# Designing a minibinder against a DUF302 protein

The target is a DUF302 domain-containing protein from unclassified Neochlamydia.

Target sequence: MSLPSYPFIVYSSAEPPSKIIEKLISIINAKNVALFALIDHAEEALKKGLKLPYEQLLIFGDPKTGTLLMQENPAIGIELPLKILVWQNDEGLTQIGYKDPTCLAANYGIKENLQILQKMNDTLNTWVKIALQQDKEII

Starting binder: MSEKAKKLIRNFERQPPDSPNGIALNFKGKFIDVERLPNGRAKITILEGDKETVEEAPLKEILDRLKKILDSN

The predicted pose of the binder on its target:
Amino acid sequence: MSLPSYPFIVYSSAEPPSKIIEKLISIINAKNVALFALIDHAEEALKKGLKLPYEQLLIFGDPKTGTLLMQENPAIGIELPLKILVWQNDEGLTQIGYKDPTCLAANYGIKENLQILQKMNDTLNTWVKIALQQDKEII
Amino acid sequence: MSEKAKKLIRNFERQPPDSPNGIALNFKGKFIDVERLPNGRAKITILEGDKETVEEAPLKEILDRLKKILDSN
Repeated sequence: MSLPSYPFIVYSSAEPPSKIIEKLISIINAKNVALFALIDHAEEALKKGLKLPYEQLLIFGDPKTGTLLMQENPAIGIELPLKILVWQNDEGLTQIGYKDPTCLAANYGIKENLQILQKMNDTLNTWVKIALQQDKEII
Repeated sequence: MSEKAKKLIRNFERQPPDSPNGIALNFKGKFIDVERLPNGRAKITILEGDKETVEEAPLKEILDRLKKILDSN
């Protein structure tokens, strides 16, 4: 039986999901990027007496780059700010998912600010991979 | 190979061929990243200290190389 195909990029890791979230928040803070929200889906489920494995959504971004995109087409604002979802699947593996923002260009007619979407994608990929690496600073 | 590594590989092998999926592992001082690419290909990236190696090949070849790395001493 094949697994679902998501309309976004997913990395799988054996690292604990809370460690990944902590590292992503640390990167966001170090880069002076706004952390708009942390939505703890598992905690919200628990408040209703429901069980959900670890699942948290980070919502973050730079208003300057987001504004330039929305000036070109206000409708792209439904896709912003950037988001990273971290969850634990049925096998206990950590999943890290995010949309490739360059895929939004055609949907929203973004032509003048394509470079912003590419930079957003490069940032997402870089930060997720840094968060997935173990820290090995000895000195 | 650890049980978590086996789970990662099994999960990755079950993904649809063109799924935009990857796996990441830390193994014996290496960071290893495998990404699915279009047309049944994949890319393996290995970071060890300041050294980076990148290789693109058919998915099965990349998975075989990953398994060999994870089985080495």

All structures and effects described here come from computation, not from experiment.

## 1. N26Y

The binder's Asn26, on its first strand, hydrogen-bonds to the target's Glu15 and the backbone of Leu132 and Gln134. What happens with N26Y?

The design ranks lower than the start, which remains the working design. It has no reliable bound position, perhaps because a bulky ring cannot reproduce the small amide's hydrogen bonds.

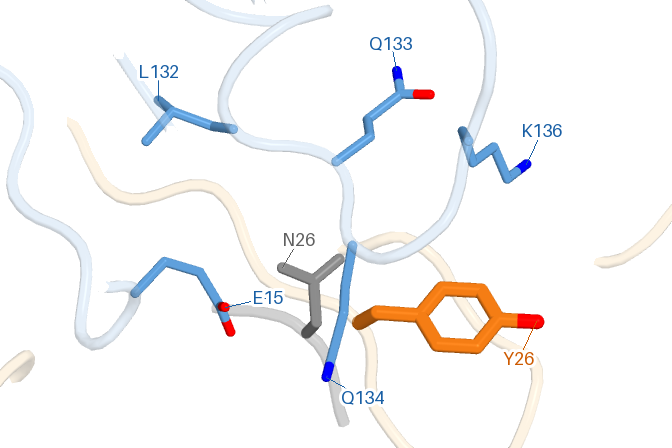
N26Y, with the old side chain gray, the new one orange, and target residues including Glu15, Leu132 and Gln134 blue. In every panel, a dashed line is a polar contact in that particular model; only those that persist from model to model count as bonds in the text.

## 2. L8P

Leu8, in the binder's first helix, rests against the target's Ser12, Ser13 and Leu93. How does L8P fare?

Predicted affinity decreases sharply, and the binder's placement becomes uncertain. Proline probably distorts the helix as well as removing leucine's packing.

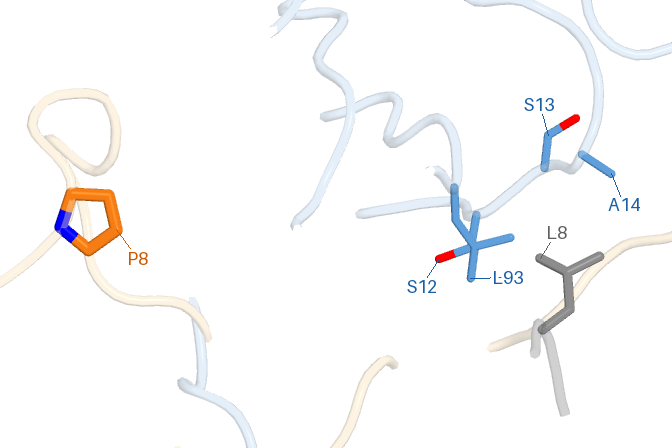
L8P laid onto the earlier pose, beside the target's Ser12, Ser13 and Leu93.

## 3. R14K

Further along that helix, Arg14 touches the target's Leu3 and forms a salt bridge with its Glu91. Does R14K make a difference?

The ranking is essentially unchanged, so arginine stays. Lysine keeps both interactions, suggesting that either positive side chain serves, although the binder's Asn26 loses contact with the target's Gln133 and Gln134.

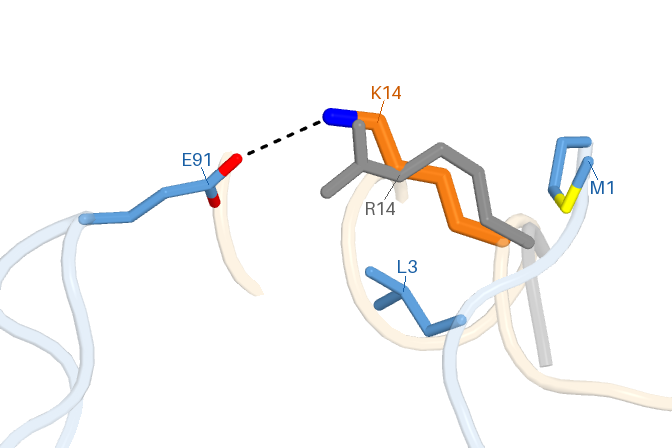
R14K with the target's Met1, Leu3 and Glu91.

## 4. R10K and R14K

The binder's Arg10, a helical turn from Arg14, only grazes the target's Glu91. What if R10K accompanies R14K?

The design ranks about level, and neither substitution is kept. Lys14 again preserves arginine's contacts, while Lys10 finds no lasting partner, so position 10 seems to contribute little.

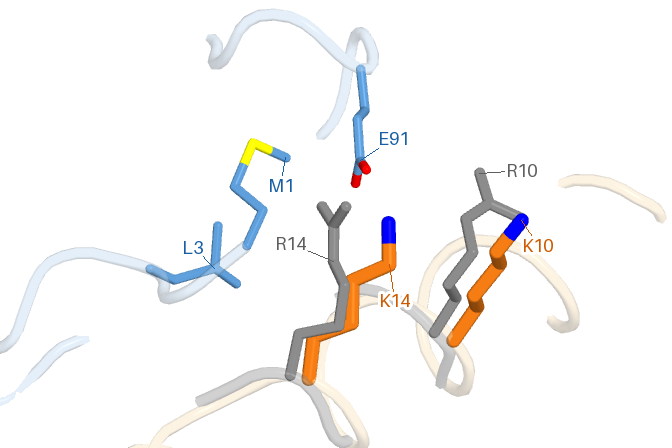
R10K and R14K with the target's Met1, Leu3 and Glu91.

## 5. K7E

Lys7, on the same binder helix, hydrogen-bonds to the backbone of the target's Glu91 and lies against its Leu93. What does reversing the charge with K7E do?

The modelled interface deteriorates, leaving no dependable arrangement to inspect. Repulsion between the new glutamate and the target's Glu91 is a plausible cause.

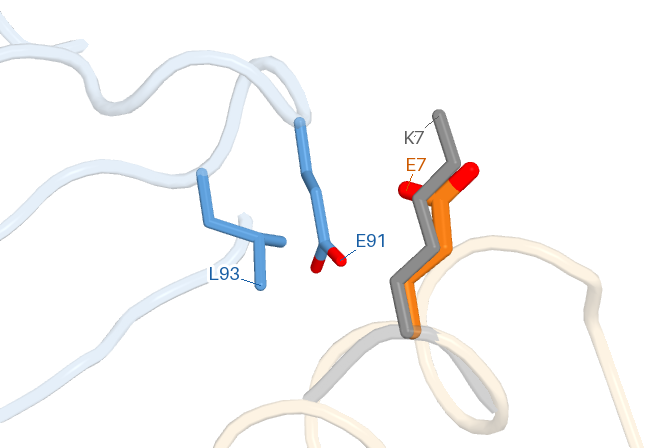
K7E beside the target's Glu91 and Leu93.

## 6. K4Y

Near the start of the helix, the binder's Lys4 leans on the target's Ala14. How does an aromatic ring, K4Y, compare?

It ranks lower, and the complex cannot be modelled with confidence. A rigid ring may fit this spot less easily than a flexible lysine.

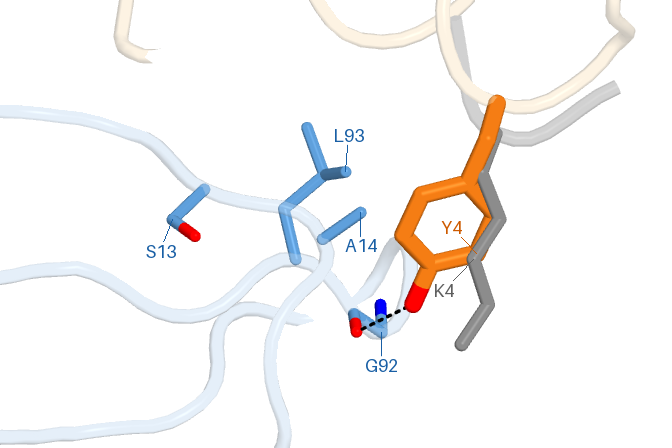
K4Y near the target's Ser13, Ala14 and Leu93.

## 7. G29W

Gly29 sits in a binder loop and makes no consistent contact with the target. Does G29W matter?

Predicted affinity decreases greatly, with no clear docking position. Lost contacts cannot explain this; the loop may need a backbone shape that glycine adopts more readily than tryptophan.

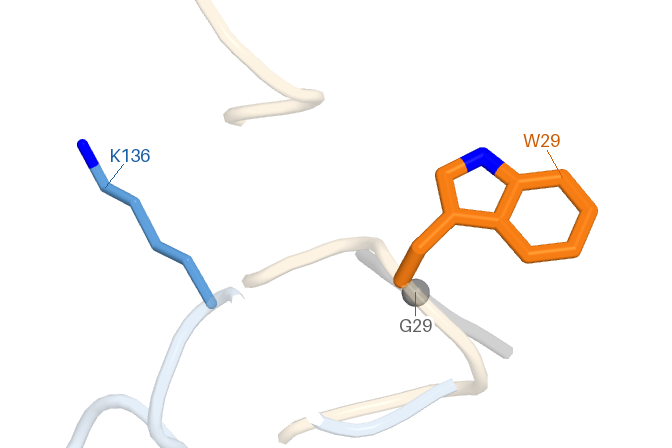
G29W with the target's Lys136.

## 8. I23Q

Ile23, on the binder's first strand, just brushes the target's Tyr11 and Ser12. What follows from the polar substitution I23Q?

The design ranks lower and its placement is unsure. Position 23 may need a hydrophobic side chain to support the strand within the binder's own fold.

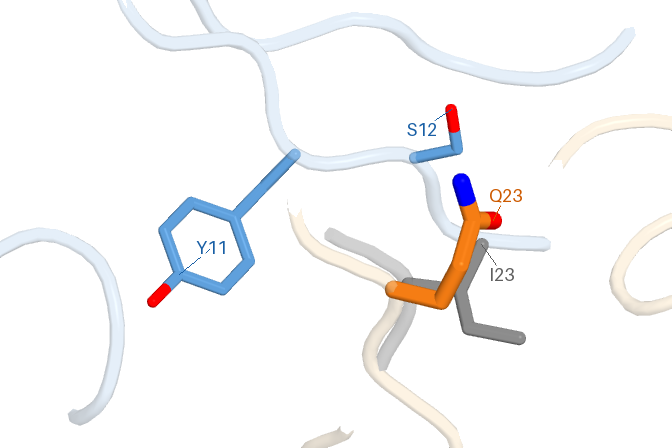
I23Q beside the target's Tyr11 and Ser12.

## 9. I23M

And if the same lightly touching isoleucine becomes methionine, I23M?

The modelled interface improves greatly, and this becomes the working design. Met23 still only skims the target's Tyr11 and Ser12, while the binder's Asn11 gains a hydrogen bond to the target's Asn89. Direct contacts hardly account for the gain. Methionine, nonpolar unlike glutamine and more flexible than isoleucine, may let the strand and helix settle more favorably.

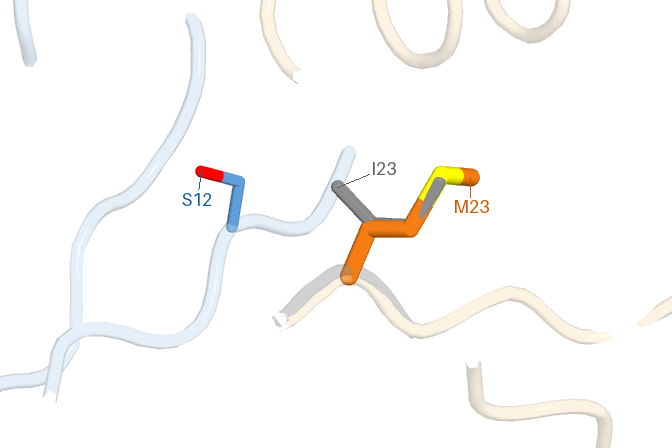
I23M beside the target's Ser12.

## 10. N26I and D33K

The binder's Asn26 bonds to the target backbone at Leu132 and Gln134, and Asp33, on the binder's second strand, pairs with the target's Lys129. What do N26I and D33K do together?

The design ranks far lower, with no trustworthy model of the complex. Isoleucine cannot make side-chain hydrogen bonds, and lysine would face a like charge, but their effects cannot be separated here.

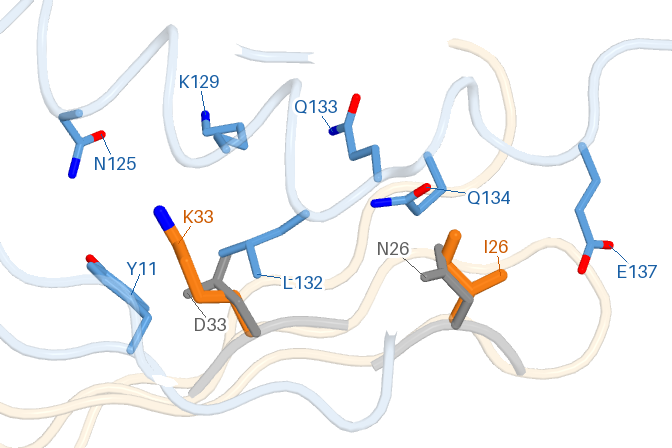
N26I and D33K with target residues including Lys129, Leu132 and Gln134.

## 11. P20R

Pro20, on the binder's first strand, sits against the target's Ile9 and pairs backbone to backbone with its Val10. Where does P20R lead?

Predicted affinity increases, and Arg20 joins Met23 in the working design. Arginine retains those contacts, lies along the target's Tyr6, bonds to that residue's backbone and forms a salt bridge with the target's Asp100. Its reach and charge apparently outweigh the binder's Pro16 letting go of the target's Leu3 and Ser5.

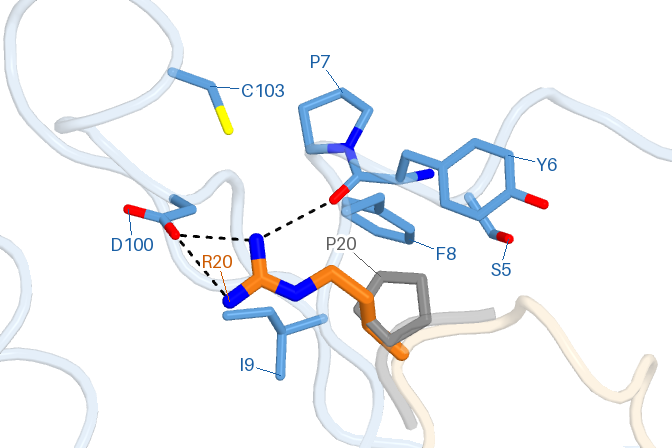
P20R among target residues including Tyr6, Ile9 and Asp100.

## 12. R20I

The binder's Arg20 now engages the target's Tyr6, Ile9, Val10 and Asp100. How does a strand-favoring hydrophobic residue, R20I, compare?

The modelled interface deteriorates markedly. Ile20 scarcely reaches the target, and the binder's Asn21 takes over the contacts with Ile9 and Val10, suggesting that the strand slips once arginine's anchoring is gone. The binder's Asn11 also loses a hydrogen bond to the target's Ser12.

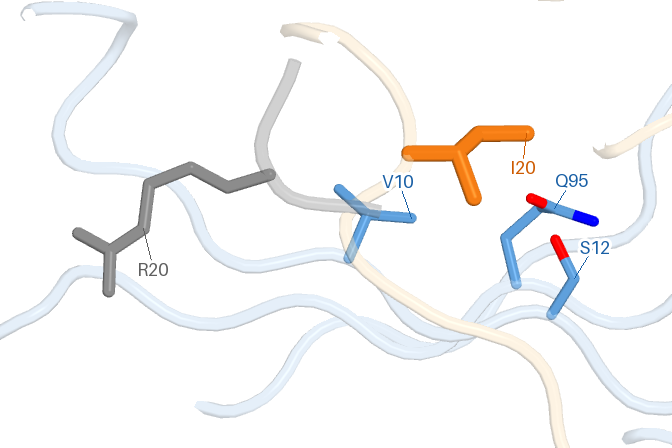
R20I, with the old binder laid onto the new pose, near the target's Val10, Ser12 and Gln95.

## 13. D18N

Asp18, in a binder loop, touches and hydrogen-bonds to the target's Tyr6. What happens when D18N removes its charge?

Predicted affinity holds about steady, and aspartate stays. Asn18 makes only faint contact with that tyrosine, so the interaction appears dispensable.

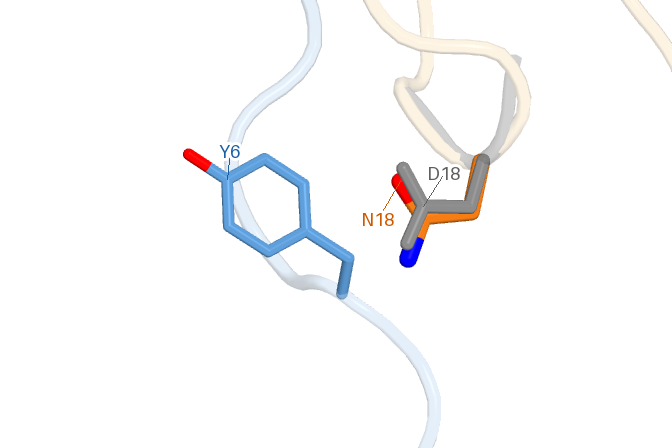
D18N beside the target's Tyr6.

## 14. N11H and G22V

The binder's helical Asn11 bonds to the target's Ser12 and touches its Leu93, while Gly22, on the binder's first strand, pairs with the target backbone at Val10 and Ser12. What comes of combining N11H and G22V?

The design ranks higher, and both substitutions enter the working design. His11 keeps asparagine's contacts and adds hydrogen bonds to the target's Asn89, Glu91 and Gln95. Val22 maintains the strand pairing and meets the target's Tyr11. Meanwhile, the binder's Glu35 leaves that tyrosine, and its Asp33 stops packing against the target's Lys129, though their salt bridge persists. The wider polar network, the valine's packing or both could explain the gain.

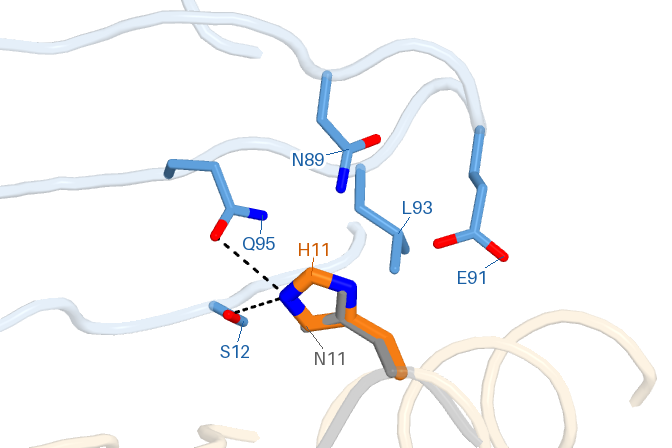
N11H among the target's Ser12, Asn89, Glu91, Leu93 and Gln95.

## 15. L8I and F31N

The binder's Leu8 contacts the target's Ser12, Ser13 and Leu93, and Phe31, on the binder's second strand, covers the target's Leu132 and Gln133. How do L8I and F31N fare?

Predicted affinity decreases steeply. Ile8 loses the target's Ser12, and Asn31 loses its Leu132. The binder's Arg20 and Asn26 also part from the target's Asp100 and Glu15, respectively, while its Gln15 and Pro16 gain contacts near the target's N-terminus. Poorer hydrophobic packing may shift the binder, but either substitution could be responsible.

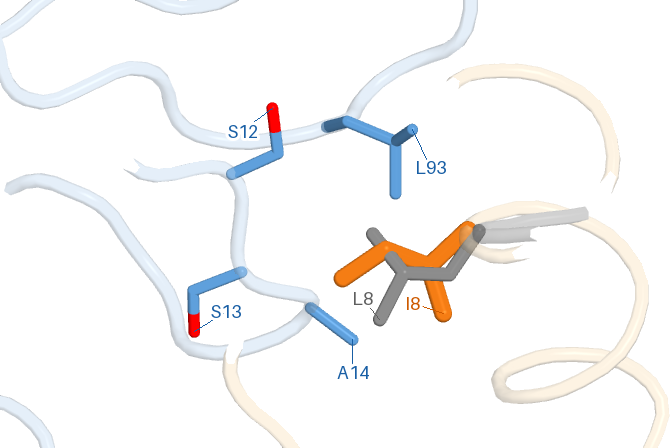
L8I beside the target's Ser12, Ser13, Ala14 and Leu93.

## 16. R20I

The binder's Arg20 still holds the target's Tyr6, Ile9, Val10 and Asp100. What does R20I do with His11 and Val22 in place?

The design ranks lower, so arginine stays. This time Ile20 keeps the target's Ile9 and Val10, but its Tyr6 and Asp100 are lost, which probably explains the drop. The penalty is smaller than before, possibly because the two newer residues help keep the strand aligned.

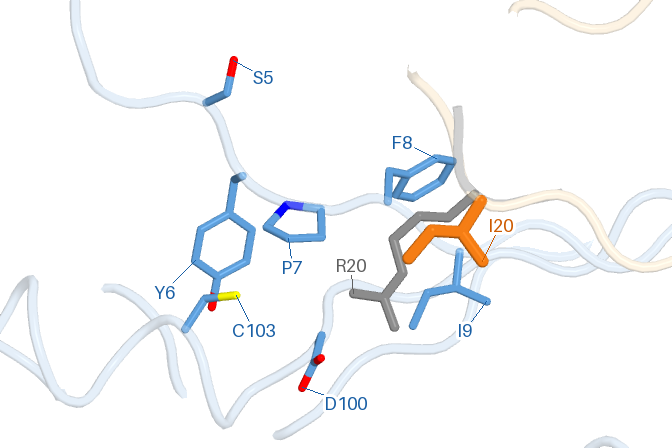
R20I among target residues including Tyr6, Ile9 and Asp100.

## What the target wants

The best overall is design 14, which carries N11H, P20R, G22V and I23M. It ranks far higher than the start, and its interface is confidently predicted.

Final binder: MSEKAKKLIRHFERQPPDSRNVMALNFKGKFIDVERLPNGRAKITILEGDKETVEEAPLKEILDRLKKILDSN

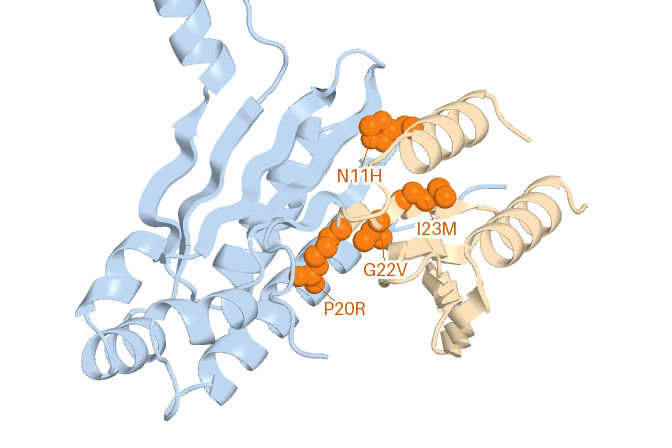
The whole final complex, with the target pale blue, the binder pale orange and the changed side chains as orange spheres.

The predictions favor a binder strand whose backbone at positions 20, 22 and 24 pairs with the target's Val10 and Ser12. On that strand, they prefer arginine at 20 to reach the target's Tyr6 and Asp100, flexible, nonpolar methionine at 23, and a small amide at 26 for the target's Glu15 and nearby backbone. Valine at 22 and a hydrogen-bonding histidine at helix position 11 are favored as a pair.

On the binder's helix, the preferred models keep Lys4 by the target's Ala14, Lys7 and Leu8 against its Leu93, and either arginine or lysine at 14 opposite its Glu91. On the second strand, they keep Phe31 over the target's Leu132 and Asp33 by its Lys129, although neither was changed alone.

The predictions argue against proline at binder position 8, tyrosine at 4 or 26, glutamate at 7, isoleucine at 20, glutamine at 23 and tryptophan in place of the loop glycine at 29.